The target is a glutathione transferase from leotiomyceta.

Target sequence: MTQPITLYSHITGPNPWKVSIILEELKIPYTTKFLEPYETLNPNGRVPAITDPNTSLTLWESGAIIEYLIDTYDQTTQLSYTSSPERYHTKQWLHFQMSGQGPYFGQAHWFTKMHSEKVDSVIDRFLAQIKRVLYVLDRHLKGKEWLVGDKCTYADLSFVMWNEGIPWIFGDRAGELEMEKDYPNFFAWHTRLMERPSVKKVFEDKAAAKSGELPL

Starting minibinder sequence: MTLVEIFIELAIRTLNYYDKARTEPGGNPEEAQKAMKLYYEIVKLARKNLSPEDLEKFFMPHDFYF

Folding the sequences together gives this model.
């Protein structure tokens, strides 16, 4: 009998909820702990982290956690491929999410919403990097339903949480993005991902955590 | 300044302090931990004192920090 994984998370923050999507897709039993000191589990002091009692593993970094969950629990390859080149192209897109999307979107968010000063040239730089990521995804997705092969993989799902935040990050400059017109393939793909039951569930859980309906 | 704006400012200043405590020479993991505990308490108070509409406004500025 599979014992629940513990996911260490915050109510906010896209990366823990990215892991929640994978847990929901694979129907892995899990509990979420919000508002916990994380430095005891993660020397970087960030979320997400997991503990898996079934394997006695403690792990941090959302990409590593996703690959671990796939390797351990996706025995039917629901969200993955085992053969080359698809196996490695899926890893390729996850690594692009981990290095090219998350960190750049996070810095855009920091300098637009969190930083104590408005530094317009820095803001311009990081918002331009969001547009670069949109361009890369849109061009690749022309004539394709998914990033790799003929089905949704863990790589497609890894982009959802940060991409849903784009209009908020742009704020007053959101008018610079006519998503359906300027990035039509990206727009269709993101819409398909948002319609998945696992993704809907995760956004419902996030909303419930924000409202106080879920216990802390 | 509104009540929700006060809560937002407290949350953002606390997260800025948390980040600084982890990055500066002479930074202190204990100070960072205190800041994160304070952030948790601010969130709990916001949940108790803000309407659902204002609570959404409270979270938006720091929704992507973590």
């Amino acid at each position: 009998m599979t014992q629940p994984i513990t996911l260490y998370s915050h109510i906010t923050g896209p990366n823990p909820w990215k892991v929640s999507i994978i847990l929901e897709e694979l129907k892995i039993p899990y509990t979420t702990k919000f508002l916990e000191p994380y430095e005891t589990l993660n020397p970087n002091g960030r979320v997400p982290a997991i503990t898996d009692p079934n394997t006695s593993l403690t792990l941090w970094e959302s990409g590593a956690i996703i690959e671990y969950l796939i390797d351990t629990y996706d025995q039917t390859t629901q969200l993955s491929y085992t053969s080359s080149p698809e196996r490695y192209h899926t890893k390729q897109w996850l690594h692009f999410q981990m290095s090219g999307q998350g960190p750049y979107f996070g810095q855009a968010h920091w300098f637009t919403k969190m930083h104590s000063e408005k530094v317009d040239s820095v803001i311009d730089r990081f918002l331009a990097q969001i547009k670069r990521v949109l361009y890369v995804l849109d061009r690749h997705l022309k004539g394709k339903e998914w990033l790799v092969g003929d089905k949704c993989t863990y790589a497609d799902l890894s982009f959802v949480m940060w991409n849903e935040g784009i209009p908020w990050i742009f704020g007053d400059r959101a008018g610079e993005l006519e998503m359906e017109k300027d990035y039509p393939n990206f727009f269709a793909w993101h819409t398909r991902l948002m319609e998945r039951p696992s993704v809907k569930k995760v956004f419902e859980d996030k909303a419930a955590a924000k409202s106080g309906e879920l216990p802390l | 300044m509104t009540l929700v704006e006060i809560f937002i400012e407290l949350a953002i200043r606390t997260l800025n302090y948390y980040d600084k405590a982890r990055t500066e020479p002479g930074g202190n993991p204990e100070e960072a931990q205190k800041a994160m505990k304070l952030y948790y308490e601010i969130v709990k108070l916001a949940r108790k004192n803000l309407s659902p509409e204002d609570l959404e406004k409270f979270f938006m500025p720091h929704d992507f920090y973590f």

All structures and effects on binding described here come from computational predictions of the complex, not from measurements.

The first mutant changes the binder's C-terminal loop with H62→Y, D63→E and F66→Q, and it ranks worse than the starting design, which remains the template. Y62 still lies against the target's M114. E63 keeps the salt bridges to target K206 and K210 but loses a backbone hydrogen bond to G13. Q66 trades packing against target H10 for a backbone hydrogen bond to R46. With the mutations made together, none can be blamed alone.

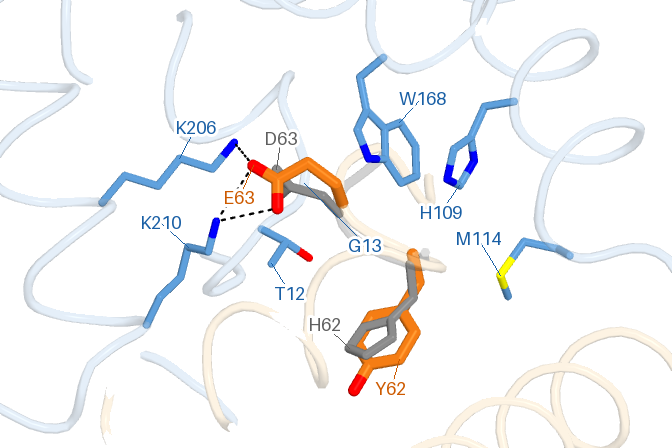
D63→E and H62→Y near target M114, K206 and K210, with old side chains in gray, new ones in orange and target residues in blue. Here and below, any dashes link polar atoms that lie close in one sampled model; some don't hold up in repeat predictions, and the text doesn't count them.

With F59→L, in the binder's third helix, predicted affinity decreases. Leucine reaches the same target residues as phenylalanine: I11, T12 and K210. The smaller side chain probably covers that surface less fully than an aromatic ring does.

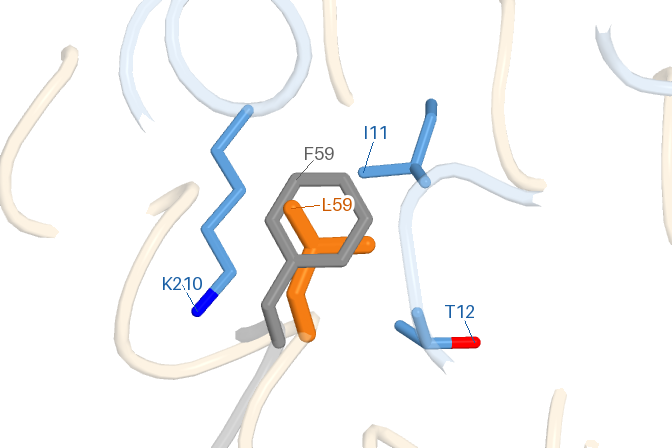
F59→L beside target I11, T12 and K210.

Combining L15→P, R22→Q and Y40→H makes the modelled interaction far weaker. Q22 loses the arginine's salt bridge to target E39, and H40 contacts target F34 in place of H10, L35 and E36. P15 still touches target M114, but proline cannot donate a backbone hydrogen bond and may strain the first helix. Any of these could contribute.

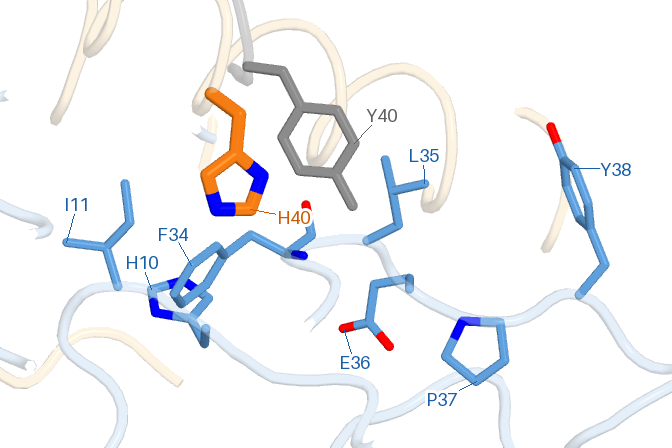
Y40→H with target H10, F34, L35 and E36.

The loop mutant Y65→H comes out behind in the prediction. Tyrosine rests against both W110 and M114 of the target, while histidine keeps only M114. A smaller, more polar ring seems a poorer match for this hydrophobic pair.

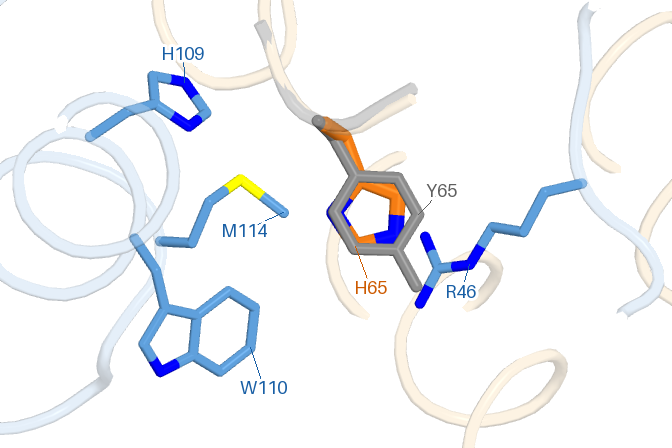
Y65→H near target H109, W110 and M114.

F59→W leaves predicted affinity about the same, so the template keeps F59. Tryptophan preserves the packing against target I11, T12 and K210 and adds a hydrogen bond to the K210 backbone, while contacts elsewhere come and go. The site appears to accept a larger ring without rewarding it.

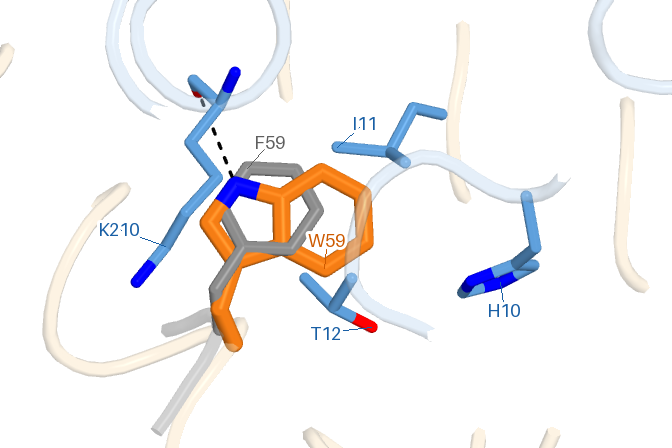
F59→W among target H10, I11, T12 and K210.

R22→L, in the first helix, ranks about level with the template and is not kept. The salt bridge to target E39 and the hydrogen bond to the N44 backbone disappear, and leucine only grazes target R46. Those polar contacts may be worth little, or new contacts from binder Y40 to target I11 and F34 may compensate.

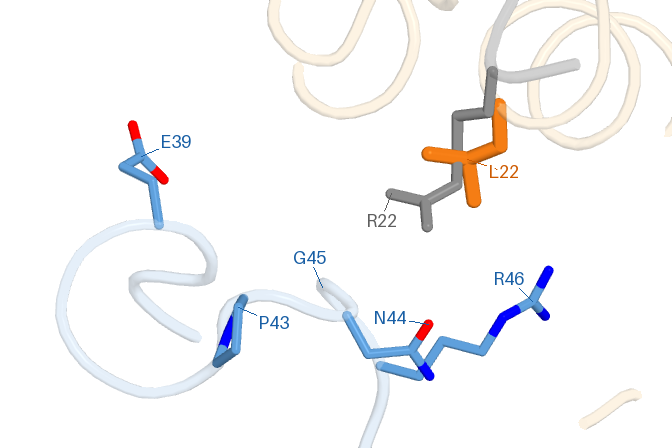
R22→L with target E39, N44 and R46.

After Y65→F, the modelled interaction is essentially unchanged, and Y65 stays. Phenylalanine still sits against target W110 and M114, and its backbone gains hydrogen bonds to target T12 and G13. Taken with the histidine result, this suggests that the six-membered ring matters more than the hydroxyl.

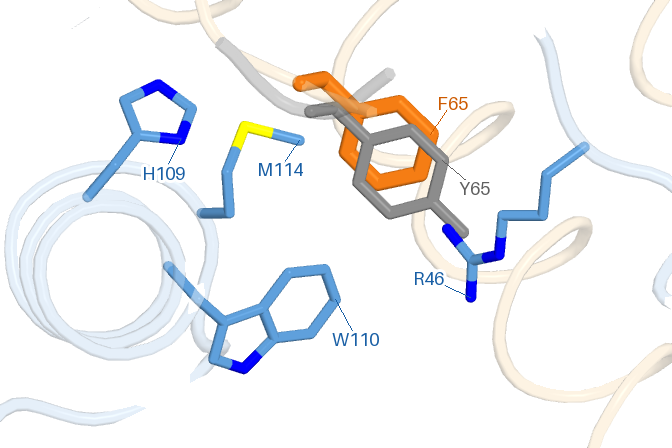
Y65→F beside target R46, W110 and M114.

The mutant carrying D19→Q, L55→M and F66→K is expected to be a much weaker binder. Q19 loses the salt bridge to target R46, M55 leaves target K210 and S211, and K66 gives up target H10 to brush against N15 and W162. The whole binder also shifts on the target, so the damage is hard to assign to one position.

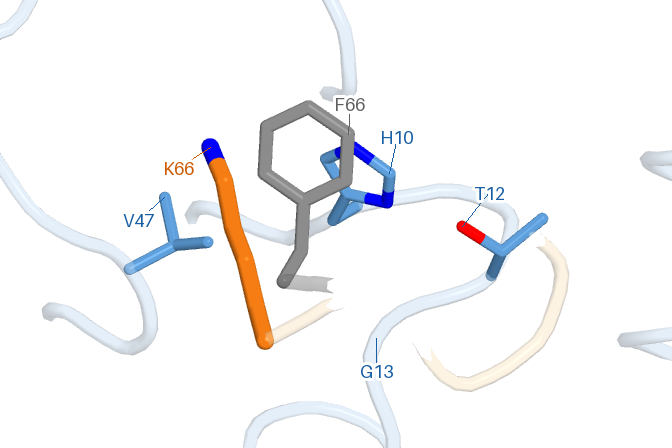
F66→K near target H10, T12, G13 and V47.

With N16→Q, Q33→R and D63→E, predicted affinity increases, and this mutant becomes the template. Q16 keeps the hydrogen bond to the backbone of target M114 but no longer leans on W110. Position 33, which only skimmed target P37, has no stable partner in this model. E63 retains the salt bridges to target K206 and K210, moves its backbone hydrogen bond from G13 to T12, and packs against T12. Elsewhere, binder D19 loses its salt bridge to target R46. Glutamate's longer reach may help, but D63→E was also in the first mutant, and none of these mutations is tested alone.

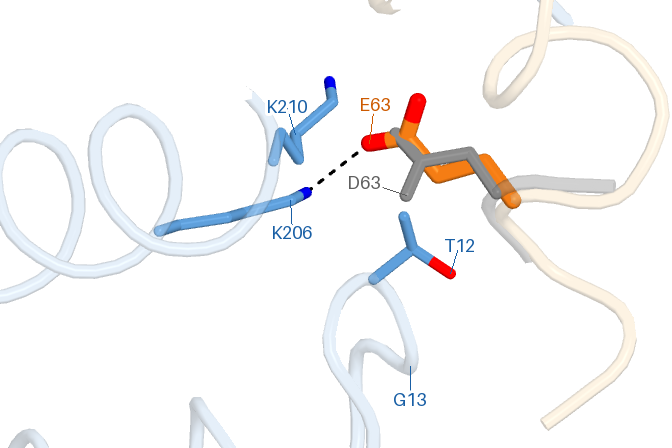
D63→E with target T12, G13, K206 and K210.

On the new template, Y39→I, F59→W and M60→T together rank worse. I39 loses the tyrosine's contact with target H10, and T60 stays against target W168 but drops its backbone hydrogen bond there. W59 makes the same contacts as when it was neutral on the earlier template, which points tentatively to position 39 or 60.

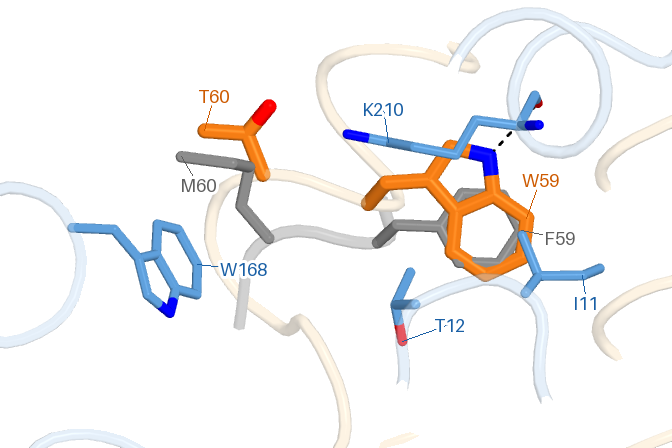
F59→W and M60→T near target I11, T12, W168 and K210.

Predicted affinity decreases sharply with the single mutation D19→I. Both side chains lie against target W110, and the salt bridge to R46 is already absent from the template, so the contacts do not explain the drop. A negative charge near that arginine might still be useful at longer range.

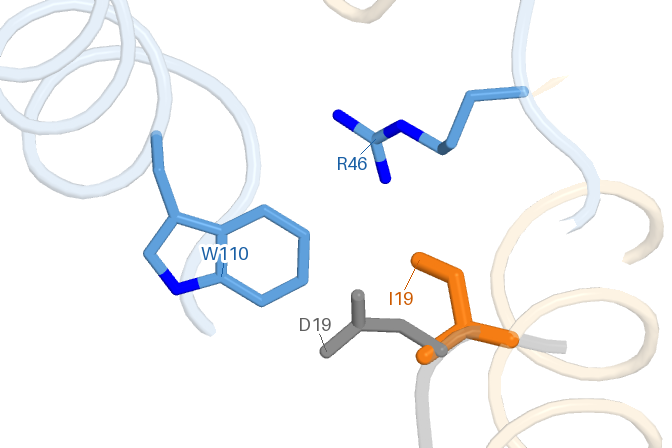
D19→I with target R46 and W110.

Next come R47→F, E56→D and F59→Y, and the modelled interaction gets weaker. D56 keeps the salt bridge to target K210, and Y59 keeps the phenylalanine's partners. The clearest change is in the second helix, where F47 packs against target I11, G212 and L216 but cannot make arginine's hydrogen bonds to the G212 and L214 backbone. That loss is a plausible cause, though it is not isolated.

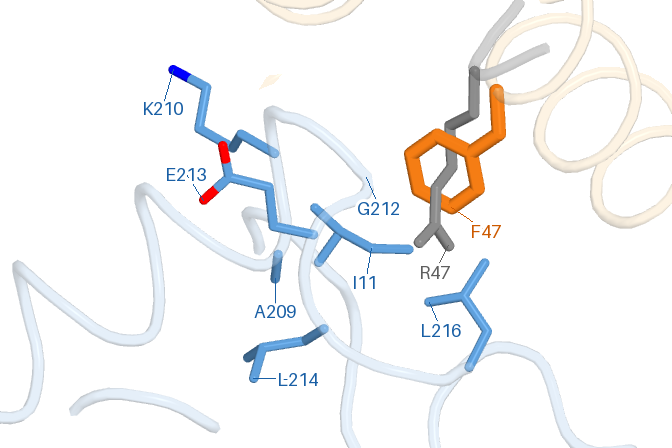
R47→F beside target I11, G212, L214 and L216.

A mutant with L15→W, F64→Q and F66→N falls behind in the prediction. F64 nestles among target P14, H109, W162, G165 and W168, whereas glutamine reaches only H109 and G165. N66 exchanges target H10 for W162 and a backbone hydrogen bond to R46, while W15 keeps target M114 and picks up H10. Removing both loop rings probably costs more than the tryptophan returns.

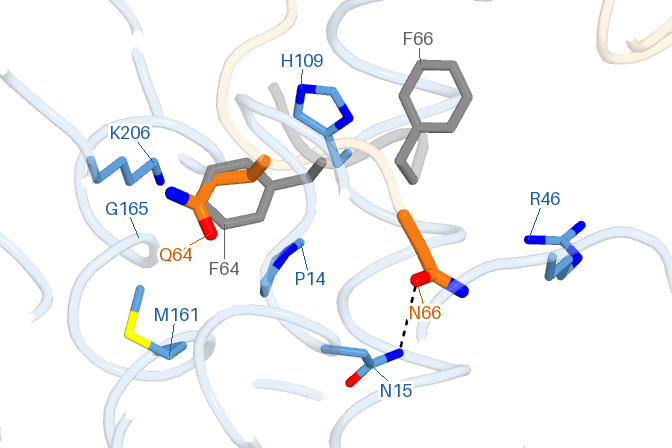
F64→Q and F66→N among target P14, R46, H109 and G165.

M60→K, at the end of the third helix, comes out ahead in the prediction and joins the template. Like methionine, lysine lies against target W168 and hydrogen-bonds to it through the backbone. Binder E63 loses its salt bridge to target K210, so the contacts offer no clear reason for the gain. Lysine's long hydrocarbon stem may preserve the packing while its charged tip suits the surrounding water.

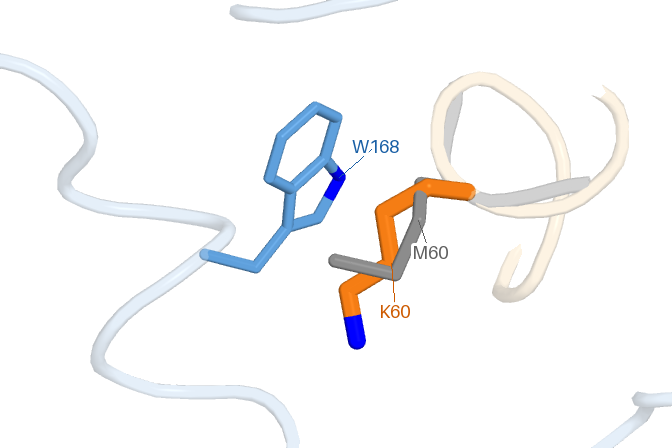
M60→K next to target W168.

P29→L ranks worse than this updated template. Neither residue makes a lasting contact with the target, so any cause is likely indirect. Proline often suits the beginning of a helix, and here it may help set up the binder's second one.

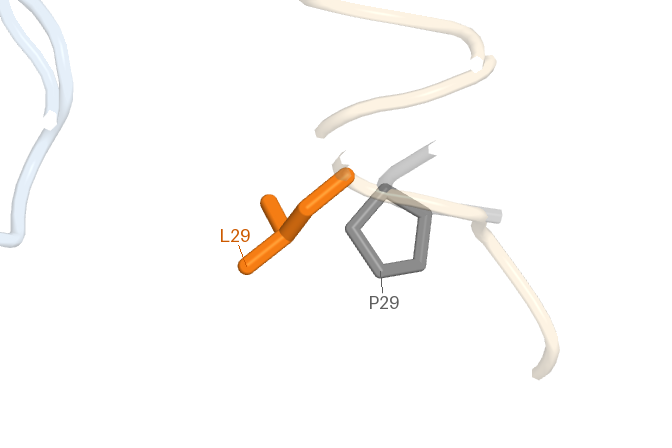
P29→L, with no target residue close enough to be drawn.

Introducing D19→Q, L38→A and R47→Q lowers predicted affinity. Q19 still touches target W110, and position 38 has no regular target partner before or after. Q47 hydrogen-bonds to the backbone of target A209 and K210 but loses arginine's hold on L214 and L216. Either the shorter side chain or the removal of D19 could be responsible, as could an effect of A38 on the fold.

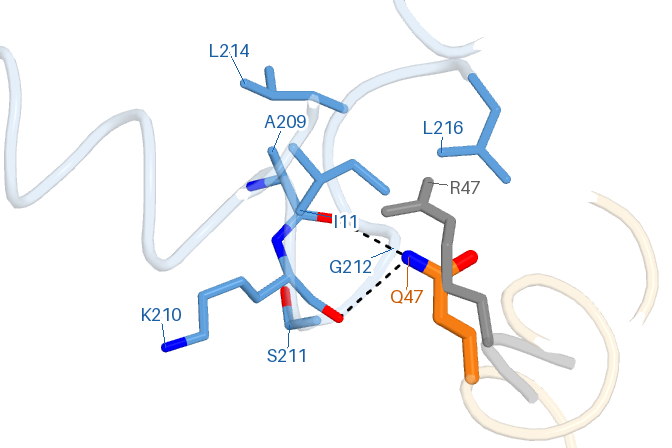
R47→Q near target A209, K210, L214 and L216.

The combination of I8→T, M36→L and F66→Q is expected to be a weaker binder. Positions 8 and 36 do not consistently touch the target in either form. Q66 leaves target H10, packs against W162 and forms hydrogen bonds with N15 and R46, while binder Y40 loses its hydrogen bond to target E36.

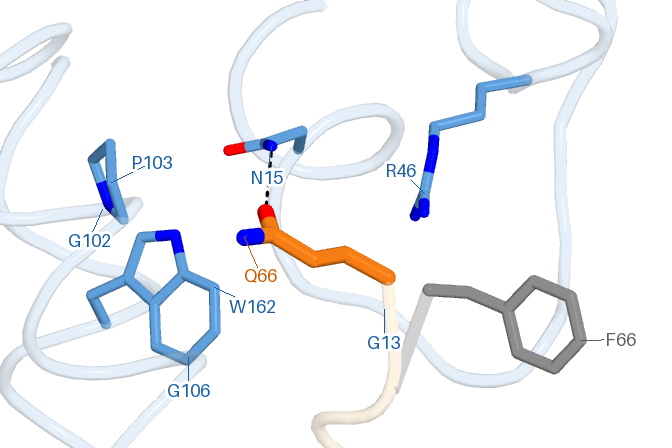
F66→Q with target G13, N15, R46 and W162.

F66→Q on its own also weakens the modelled interaction. Glutamine again gives up target H10, this time packing against G13, P14, N15 and W162 and making hydrogen bonds with N15, R46 and V47. Elsewhere, the binder loses the link from Y40 to target E36 and the salt bridge from E56 to target K210. More contacts at one position need not help: a polar group must shed water to make them, and may not repay the loss of an aromatic ring.

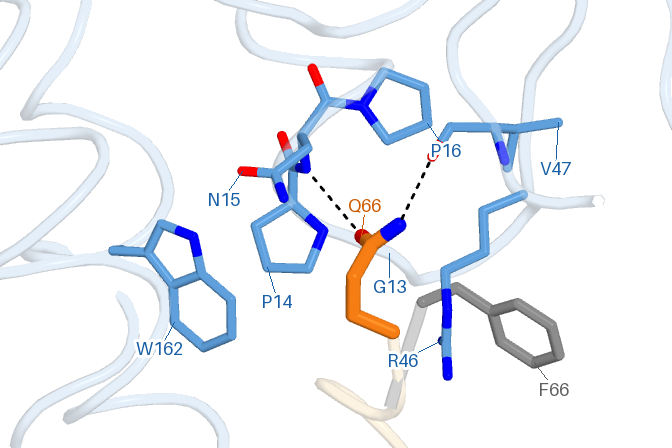
F66→Q among target G13, P14, N15, R46, V47 and W162.

The best design overall carries N16→Q, Q33→R, M60→K and D63→E, and it ranks far better than the start, with a confidently predicted interface.

Final sequence: MTLVEIFIELAIRTLQYYDKARTEPGGNPEEARKAMKLYYEIVKLARKNLSPEDLEKFFKPHEFYF

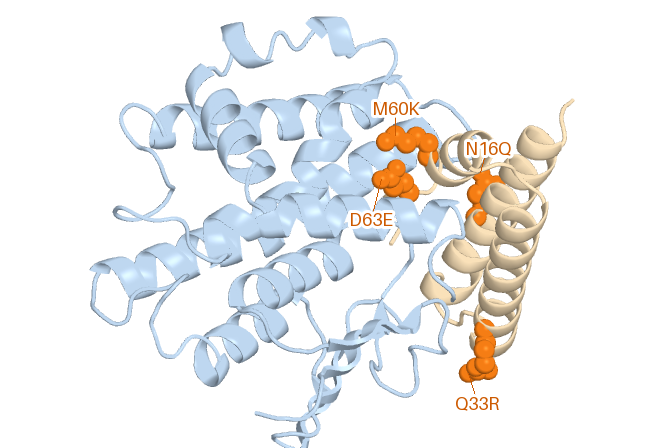
The final complex, with the target in pale blue, the binder in pale orange and the side chains that differ from the start as orange spheres.

Against this target, the predictions favor an aromatic-rich binder C-terminus. F59 covers target I11, T12 and K210, where tryptophan does about as well and leucine does worse. Y65 rests on target W110 and M114, with phenylalanine an acceptable substitute and histidine a poorer one. F66 lies against target H10 and outranks glutamine. F64 fills the pocket around target W162 and W168, although its replacement was only tested alongside other mutations.

Around those rings, the predictions favor lysine over methionine at position 60, against target W168, and strongly favor aspartate over isoleucine at 19. The best design also uses R47 to grip the target's C-terminal backbone, and E56 and E63 to pair with target K210 and K206. Its Q16 bonds to the backbone of target M114, and in the final model R33 reaches target E39, but Q16, R33 and E63 are supported only as a set. Position 22 can lose its charge at little predicted cost.

The changes to avoid, by these predictions, are swapping the interface rings for smaller or more polar side chains, removing D19, and probably replacing R47. P29 is also worth keeping, even without a direct hold on the target.